# Shaping a minibinder against a plant glutathione peroxidase

The target was a glutathione peroxidase from Apioideae: MGASPSVPEKTVYEFTVKDIKNQDVDLSIYKGKVLLIVNVASKCGFTNSNYKELTELYNRYRKGKEFEILAFPCNQFLYQEPGSGEDAHQFACQRFKAEYPVFQKVRVNGPTASPLYKFLKSNSKSTFWGNSIKWNFTKFLINKEGHVIQRYAPTTTPLAIEADILRALGEHCDEG

The starting binder was a helical miniprotein of 63 residues: DDDDERELMRIETLFIGAVEFIEKYGGDIEELMEEVFDKYKLTEDQKKLFRKMMREYLKNLNQ

Co-folded model of the target and the binder:
Amino acid sequence: MGASPSVPEKTVYEFTVKDIKNQDVDLSIYKGKVLLIVNVASKCGFTNSNYKELTELYNRYRKGKEFEILAFPCNQFLYQEPGSGEDAHQFACQRFKAEYPVFQKVRVNGPTASPLYKFLKSNSKSTFWGNSIKWNFTKFLINKEGHVIQRYAPTTTPLAIEADILRALGEHCDEG
Amino acid sequence: DDDDERELMRIETLFIGAVEFIEKYGGDIEELMEEVFDKYKLTEDQKKLFRKMMREYLKNLNQ
Repeated sequence: MGASPSVPEKTVYEFTVKDIKNQDVDLSIYKGKVLLIVNVASKCGFTNSNYKELTELYNRYRKGKEFEILAFPCNQFLYQEPGSGEDAHQFACQRFKAEYPVFQKVRVNGPTASPLYKFLKSNSKSTFWGNSIKWNFTKFLINKEGHVIQRYAPTTTPLAIEADILRALGEHCDEG
Repeated sequence: DDDDERELMRIETLFIGAVEFIEKYGGDIEELMEEVFDKYKLTEDQKKLFRKMMREYLKNLNQ
């Protein structure tokens, strides 16, 4: 260990988010699951393909109860999510049969960004241009211990992440 | 509609590709945008949309 191991690392389990009824959800309820965290929008060019593949990915791994998708509507990219969080949830559920959680709308960049997103950005690889969320459908993969494994661009499709998800799920299956 | 969505996806894909290129290799943003516009034969409306996306991205840097 090259870092300072005496201070415990933060995990996603230290954060609380709001569901569509504005009730607190402590993310520690997801301990032991691989998580795919995605900021979403209903009016983006990536919307249909991403929601279709997120739903497909979820259905492939839901029976094991070790995988979860956490979707966060966000209106910060060309106002492509103009409705309420309830509208975003209804859109995902009715049009794409999303049975994974769609939470209340958040901001992902700026001083009022969700504390969860501040954590995700600071715990993933930054570029020369910093670590801000670049567009709708940016994805973060979280291991079963709550640590950020990887960040994925909007153009990385959900199904393209499947190999990394399987590796994270099978950490106990020898070599994964 | 679906045609409008497909066209938006095309322009957003080109935009994200440009952002990723600049983040990896650096360079002049205006020169890169002109290269993309020429290579992919963007209409004036498509160029306007692309520039709007780039301004949004630049506004969000380091946030």

The site on the target was made mostly of loops. The binder's first helix ran past target C44, G45, F46 and N48, then on toward W135, K134 and W129. Its third helix faced target F77, L78 and N109, and also reached K134 and W135.

All structures here were computed, and effects on binding were judged from those models rather than measured. Each trial made one or more swaps in the template, meaning the best design so far.

## Helix 1 and the surface around F46 and W135

Trial 1, M9K, came out ahead in the prediction. Both the old methionine and the new lysine lay against target G45 and F46, while binder I29 lost contact with target W129. Lysine can offer a nonpolar stem while keeping its charge in water, but the contacts did not explain the gain. M9K joined the template.

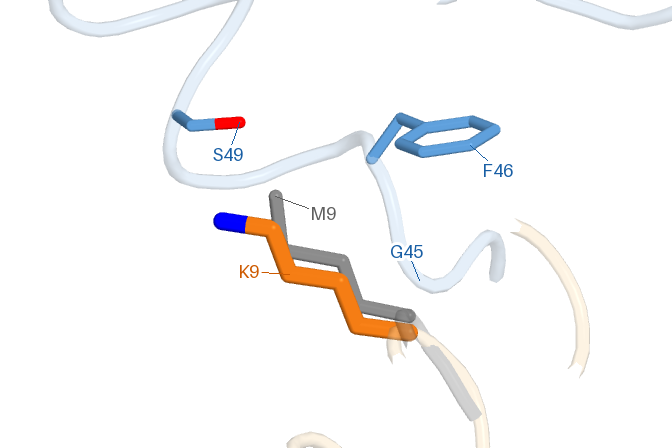
M9K beside target G45, F46 and S49, with the old side chain gray, the new one orange and target residues blue. Throughout, dashed lines are the polar contacts of just the one model drawn; the text goes by what most predictions agree on, which may be fewer bonds.

Trial 2, E12H/N60Y/Q63H, was predicted to bind far worse, and the binder could not be placed reliably. E12 had hydrogen-bonded to target Q80, W135 and the G45 backbone, a network that histidine would struggle to reproduce. N60 and Q63 had both met target N109, so either end of the interface could have suffered.

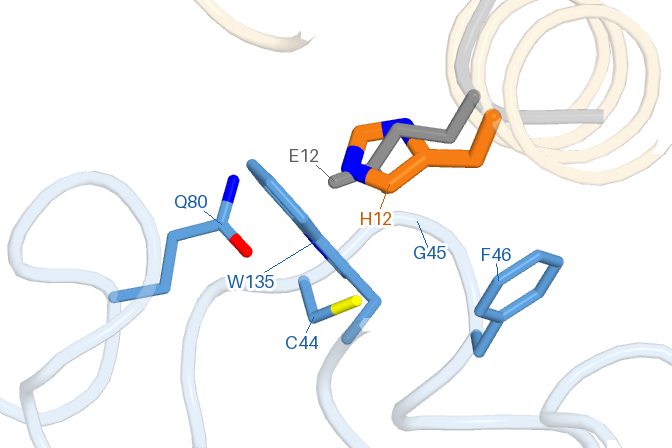
E12H among target G45, F46, Q80 and W135.

Trial 3, F15Y/E23Q/L49Q, brought a large predicted loss. Y15 stayed against target W135 and added a hydrogen bond to the K134 backbone, while Q49 gave up a faint contact with target L78. Q23 still touched target K134 but lacked the charge for glutamate's salt bridge, one plausible cause.

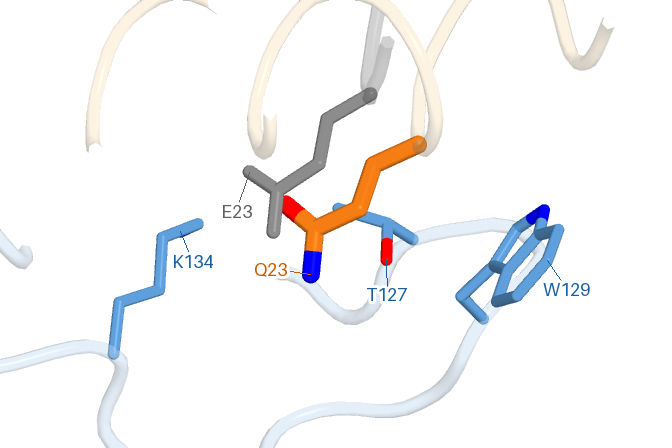
E23Q near target T127, W129 and K134.

Trial 4, V19A, left predicted binding about the same. Neither valine nor the smaller alanine made a consistent contact with the target from this spot on helix 1. The template kept valine.

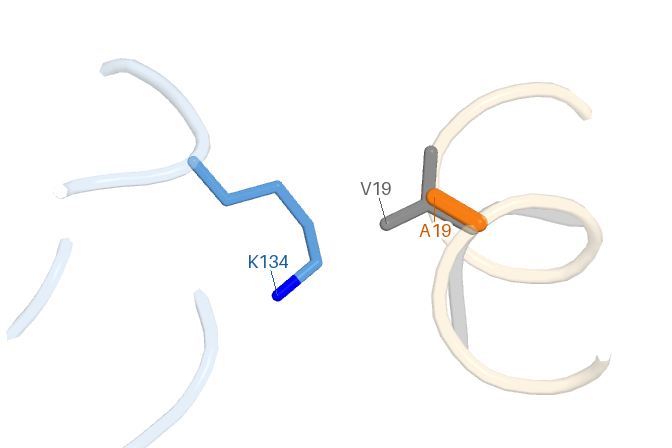
V19A with target K134.

Trial 5, L8N/F15I/K52M, fell far behind in the prediction, with no dependable binding position. L8 had covered target C44 and G45, F15 had leaned on target W135, and K52 had touched target L78. Making position 8 polar or removing the ring at 15 could have weakened the packing, but the effects could not be separated.

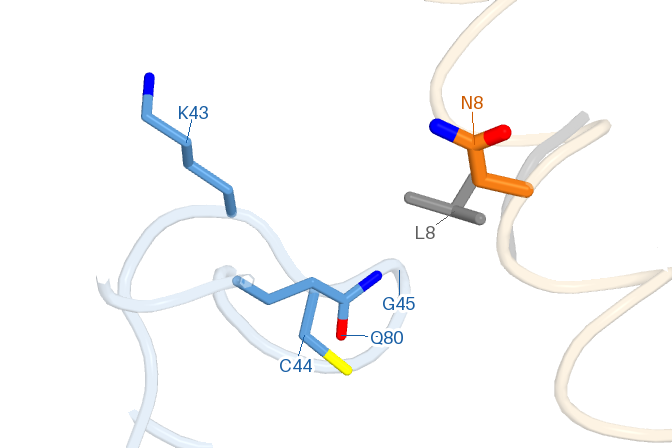
L8N beside target K43, C44, G45 and Q80.

In trial 6, E5V/E23V/E56K, predicted binding was far weaker and the model settled on no clear arrangement. Valine could supply neither E5's hydrogen bond to target N48 nor E23's salt bridge to target K134. E56K also reversed a charge next to target F77 and W135, so any of the swaps might have contributed.

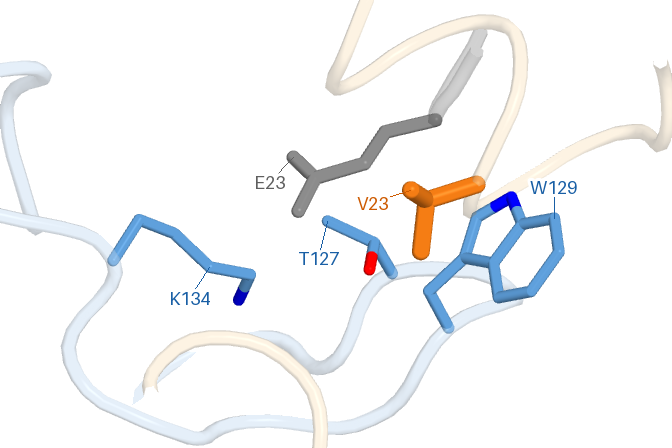
E23V laid onto the earlier design's pose, near target T127, W129 and K134.

## The L78 patch and the edges of the site

Trial 7, M53S, was predicted to bind worse. From helix 3, methionine had spanned target L78 and W135, whereas serine reached only W135. Binder E56 also lost touch with that tryptophan. A long, flexible, nonpolar side chain seemed to suit the space between these hydrophobic residues, and M53 stayed.

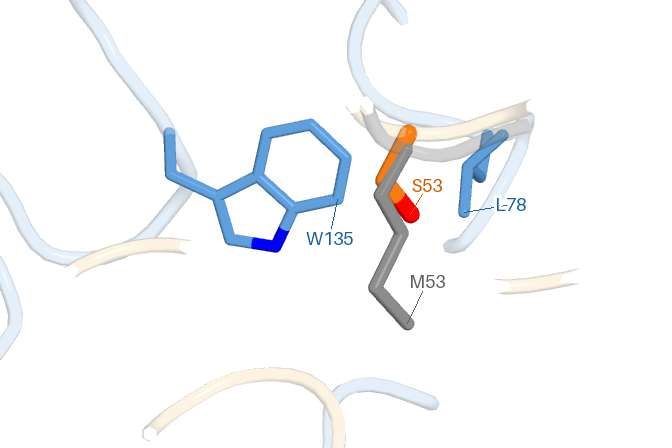
M53S with target L78 and W135.

Trial 8, E5S, came out about level in the prediction and was not kept. Serine lost glutamate's hydrogen bond to target N48 and only grazed that residue and G45. This bond, near the start of helix 1, apparently counted for little.

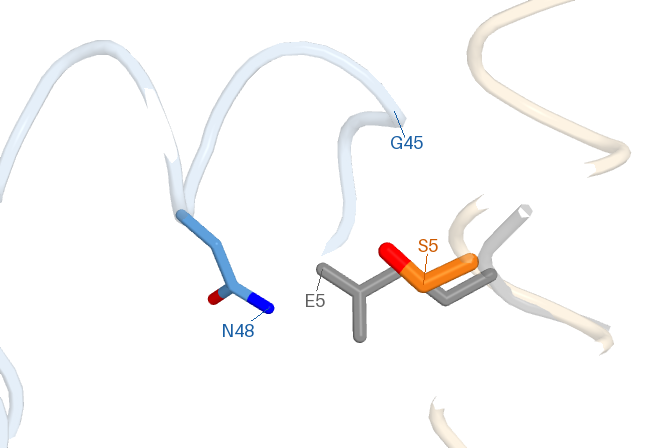
E5S near target G45 and N48.

Trial 9, F15V/E20D/K52E, produced a large predicted loss. The shorter V15 no longer reached target W135, and D20 lost the hydrogen bond that E20 had made to target T155. E52 still rested on target L78 despite its reversed charge. Lost reach along helix 1 was a reasonable explanation, though the charge change could also have mattered.

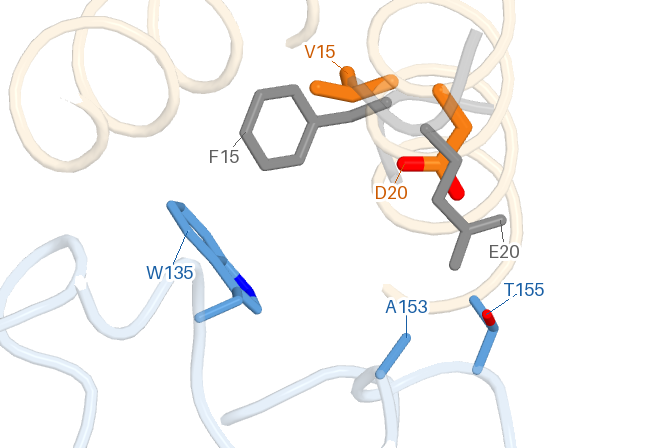
E20D and F15V with target W135, A153 and T155.

Trial 10, E56S, made no real difference to predicted binding. Serine gave up glutamate's contact with target F77, stayed near W135 and formed a hydrogen bond to the target's L78 backbone. The trade appeared even, and the template retained E56.

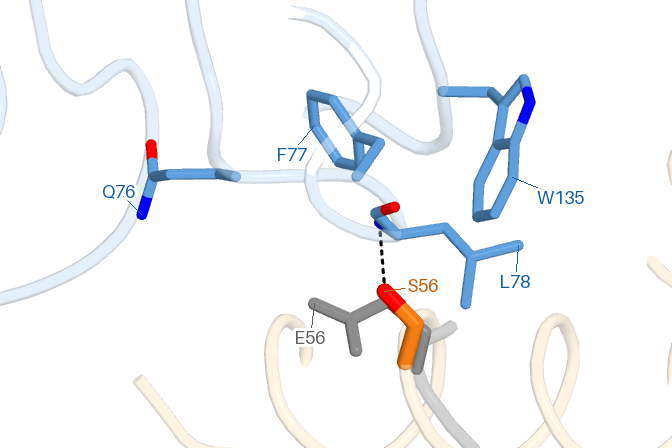
E56S beside target Q76, F77, L78 and W135.

## Helix 3 and the loops around Q76, N109 and K134

Trial 11, V19A/Y57W/N60S, came out far ahead in the prediction. W57 kept tyrosine's contact with target K134 and added a hydrogen bond to target S132, as a broad ring with an NH group can. S60 preserved the hydrogen bond to target N109, touched Q76 and bonded backbone to backbone with G110, perhaps because a smaller side chain allowed a closer approach.

On helix 1, A19 now met target K134, and E23 gained backbone hydrogen bonds to target T127 and W129. V19A alone had been neutral, suggesting that the helix 3 swaps mattered, either by themselves or together with it. All three entered the template.

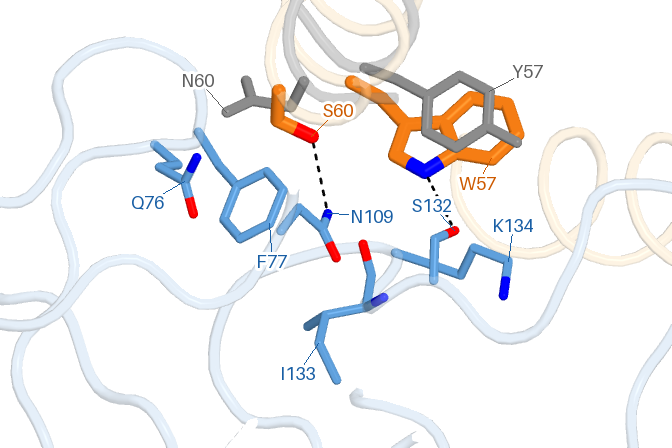
N60S and Y57W, with the old binder laid onto the new pose, near target Q76, N109, S132 and K134.

Trial 12, E5D/L8Q/I22Y, was predicted to bind far worse than this new template. D5 lost the hydrogen bond to target N48, Q8 touched target G45 but no longer C44, and Y22 lost isoleucine's hold on target W129. Binder E12 also lost its bond to target W135. Helix 1 seemed to have loosened along its length, with no single swap clearly responsible.

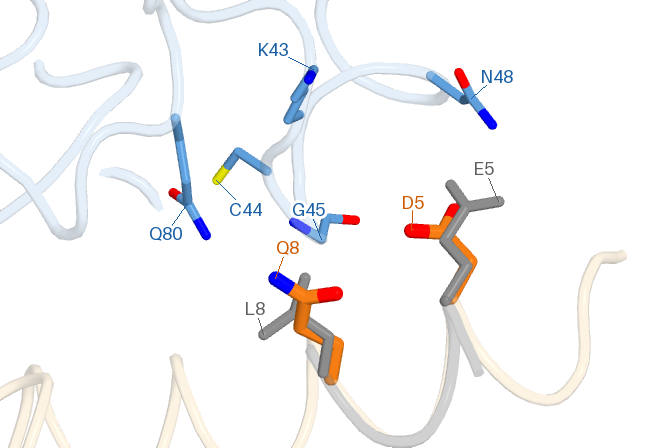
L8Q and E5D beside target C44, G45 and N48.

Trial 13 repeated M53S on the updated template and gave a predicted loss. Once more, serine reached target W135 but not L78. Binder E12 also lost its contact with target F46 and its bond to W135, hinting that methionine's bulk helped seat the neighboring helix too.

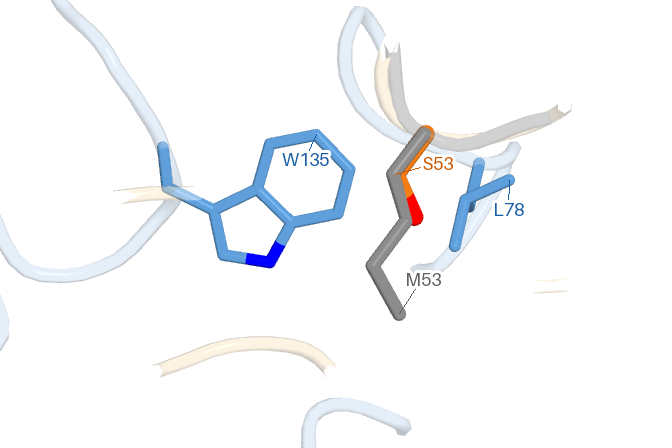
M53S next to target L78 and W135.

Trial 14 returned to E56S, this time for a predicted gain. In this template glutamate had merely rested against target L78, while serine hydrogen-bonded to the backbones of target Q76 and L78. Binder K52 lost its contact with L78. The swaps of trial 11 had probably positioned helix 3 so that a short hydroxyl fitted this loop better, and E56S was carried forward.

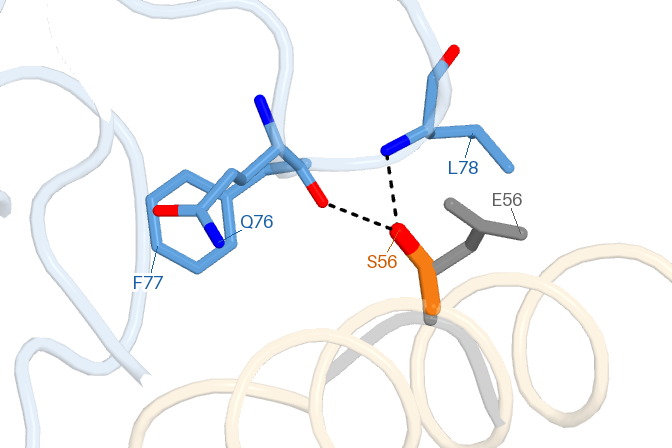
E56S with target Q76, F77 and L78.

## Across the face from K134 to G45

Trial 15, E12Y/A19P/E23L, ended far behind in the prediction, without a trustworthy model of the complex. E12's polar network was at stake, along with E23's hydrogen bonds to target S132 and salt bridge to K134. Proline, which tends to disrupt helices, also replaced the alanine facing target K134. Each was a credible source of harm.

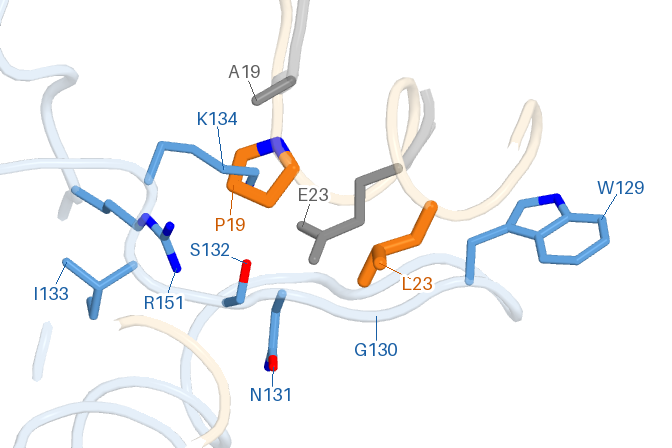
E23L and A19P laid onto the earlier design's pose, near target W129, S132 and K134.

With trial 16, K24H/W57I/Q63T, predicted binding was much weaker. I57 touched target F77, K134 and W135 but lost tryptophan's hydrogen bonds to target S132 and the I133 backbone. H24 lost only a glancing contact with target T127, and T63 added a hydrogen bond to target R107. That made W57I the likeliest cause, although it was not tested alone.

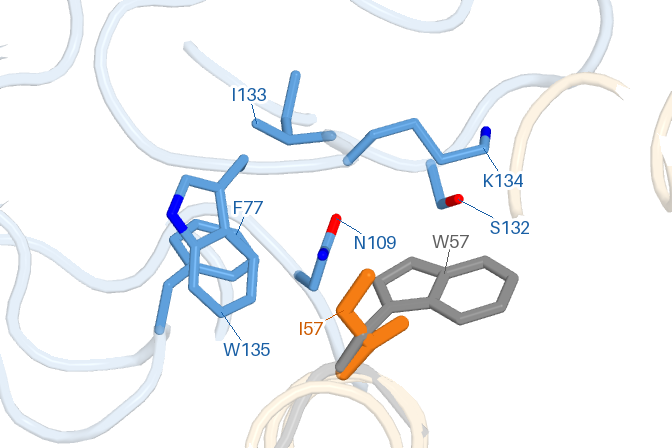
W57I among target F77, S132, I133, K134 and W135.

Trial 17, E5Q/K9L/F15S, led to a large predicted loss and left the binder's placement uncertain. E5 had bonded to target N48, K9 had lain across target G45 and F46, and F15 had met target W135. Replacing that aromatic ring with a small polar group was the most drastic chemical change.

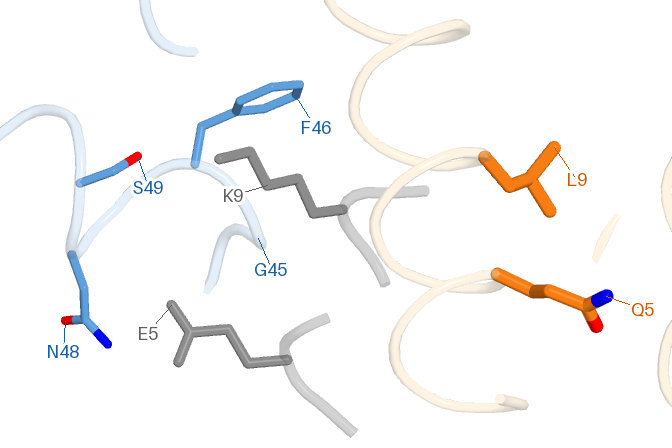
K9L and E5Q laid onto the earlier design's pose, beside target G45, F46, N48 and S49.

Trial 18, E12Y alone, was predicted to bind far worse, and no convincing binding position emerged. Glutamate's compact carboxylate had accepted hydrogen bonds from target Q80, W135 and the G45 backbone. A bulky tyrosine probably could not match that geometry. This swap could have been enough to account for trial 15, and the result also cast suspicion on E12H in trial 2.

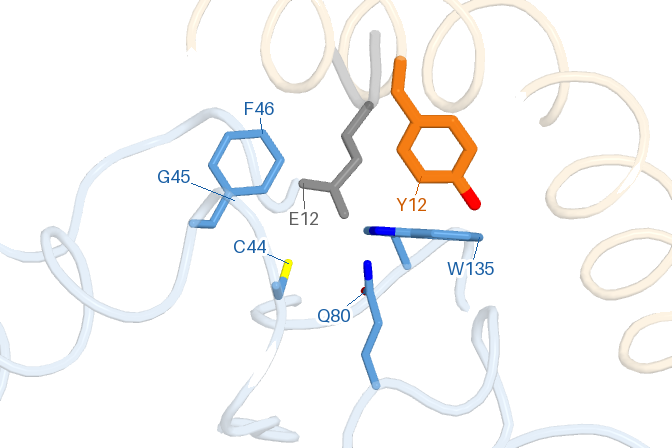
E12Y laid onto the earlier design's pose, among target G45, F46, Q80 and W135.

Trial 19, K9L, left the prediction essentially unchanged and was not adopted. Leucine covered target G45 and F46 as lysine had, so a positive charge did not appear necessary here. Since position 5 had earlier tolerated serine, F15S became the leading suspect for trial 17.

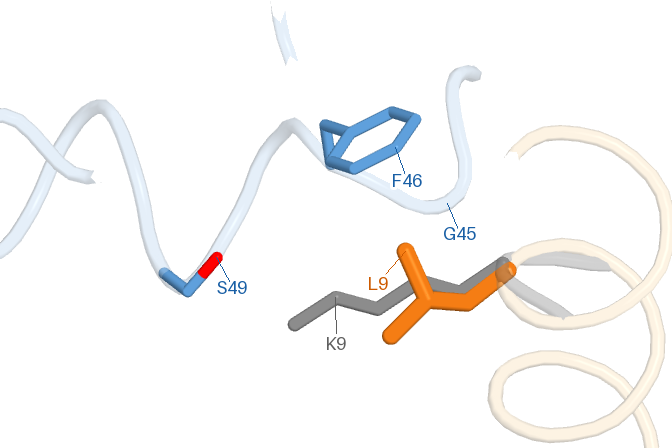
K9L beside target G45, F46 and S49.

## The whole interface

The best design carried M9K/V19A/E56S/Y57W/N60S and was predicted to bind far better than the start, with a confidently modelled interface.

Its sequence was: DDDDERELKRIETLFIGAAEFIEKYGGDIEELMEEVFDKYKLTEDQKKLFRKMMRSWLKSLNQ

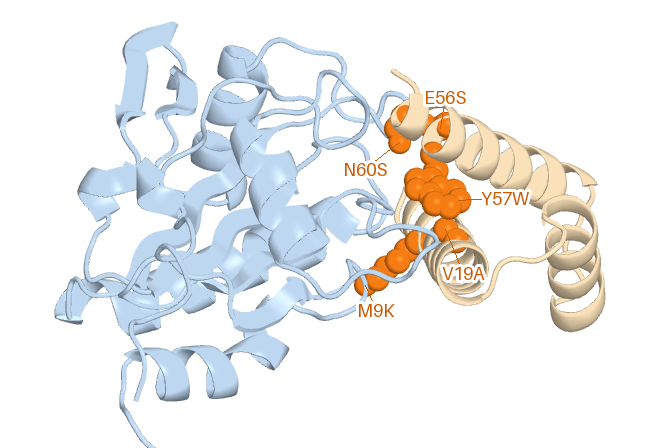
The whole final complex, with the target pale blue, the binder pale orange and side chains that differ from the start as orange spheres.

On helix 1, the predictions favored glutamate at binder position 12, bonded to target G45, Q80 and W135, with nonpolar L8, F15 and I16 around it. They also appeared to favor glutamate at 23, paired with target K134. The evidence was firmest for E12, since positions 8, 15 and 23 changed only alongside others and I16 was never varied. Positions 5 and 9 were more forgiving, accepting serine and leucine respectively.

On helix 3, the predictions favored a long hydrophobic side chain at 53 to span target L78 and W135. Tryptophan at 57 and serine at 60, introduced together with alanine at 19, suited the target loops around S132 and N109. With those in place, a small hydroxyl at 56 was preferred for bonding to the backbone of target Q76 and L78.

The clearest things to avoid were tyrosine at 12 and serine at 53. The combined swaps also argued, less directly, against making position 8 polar, removing the charge at 23, or giving up the aromatic rings at 15 and 57.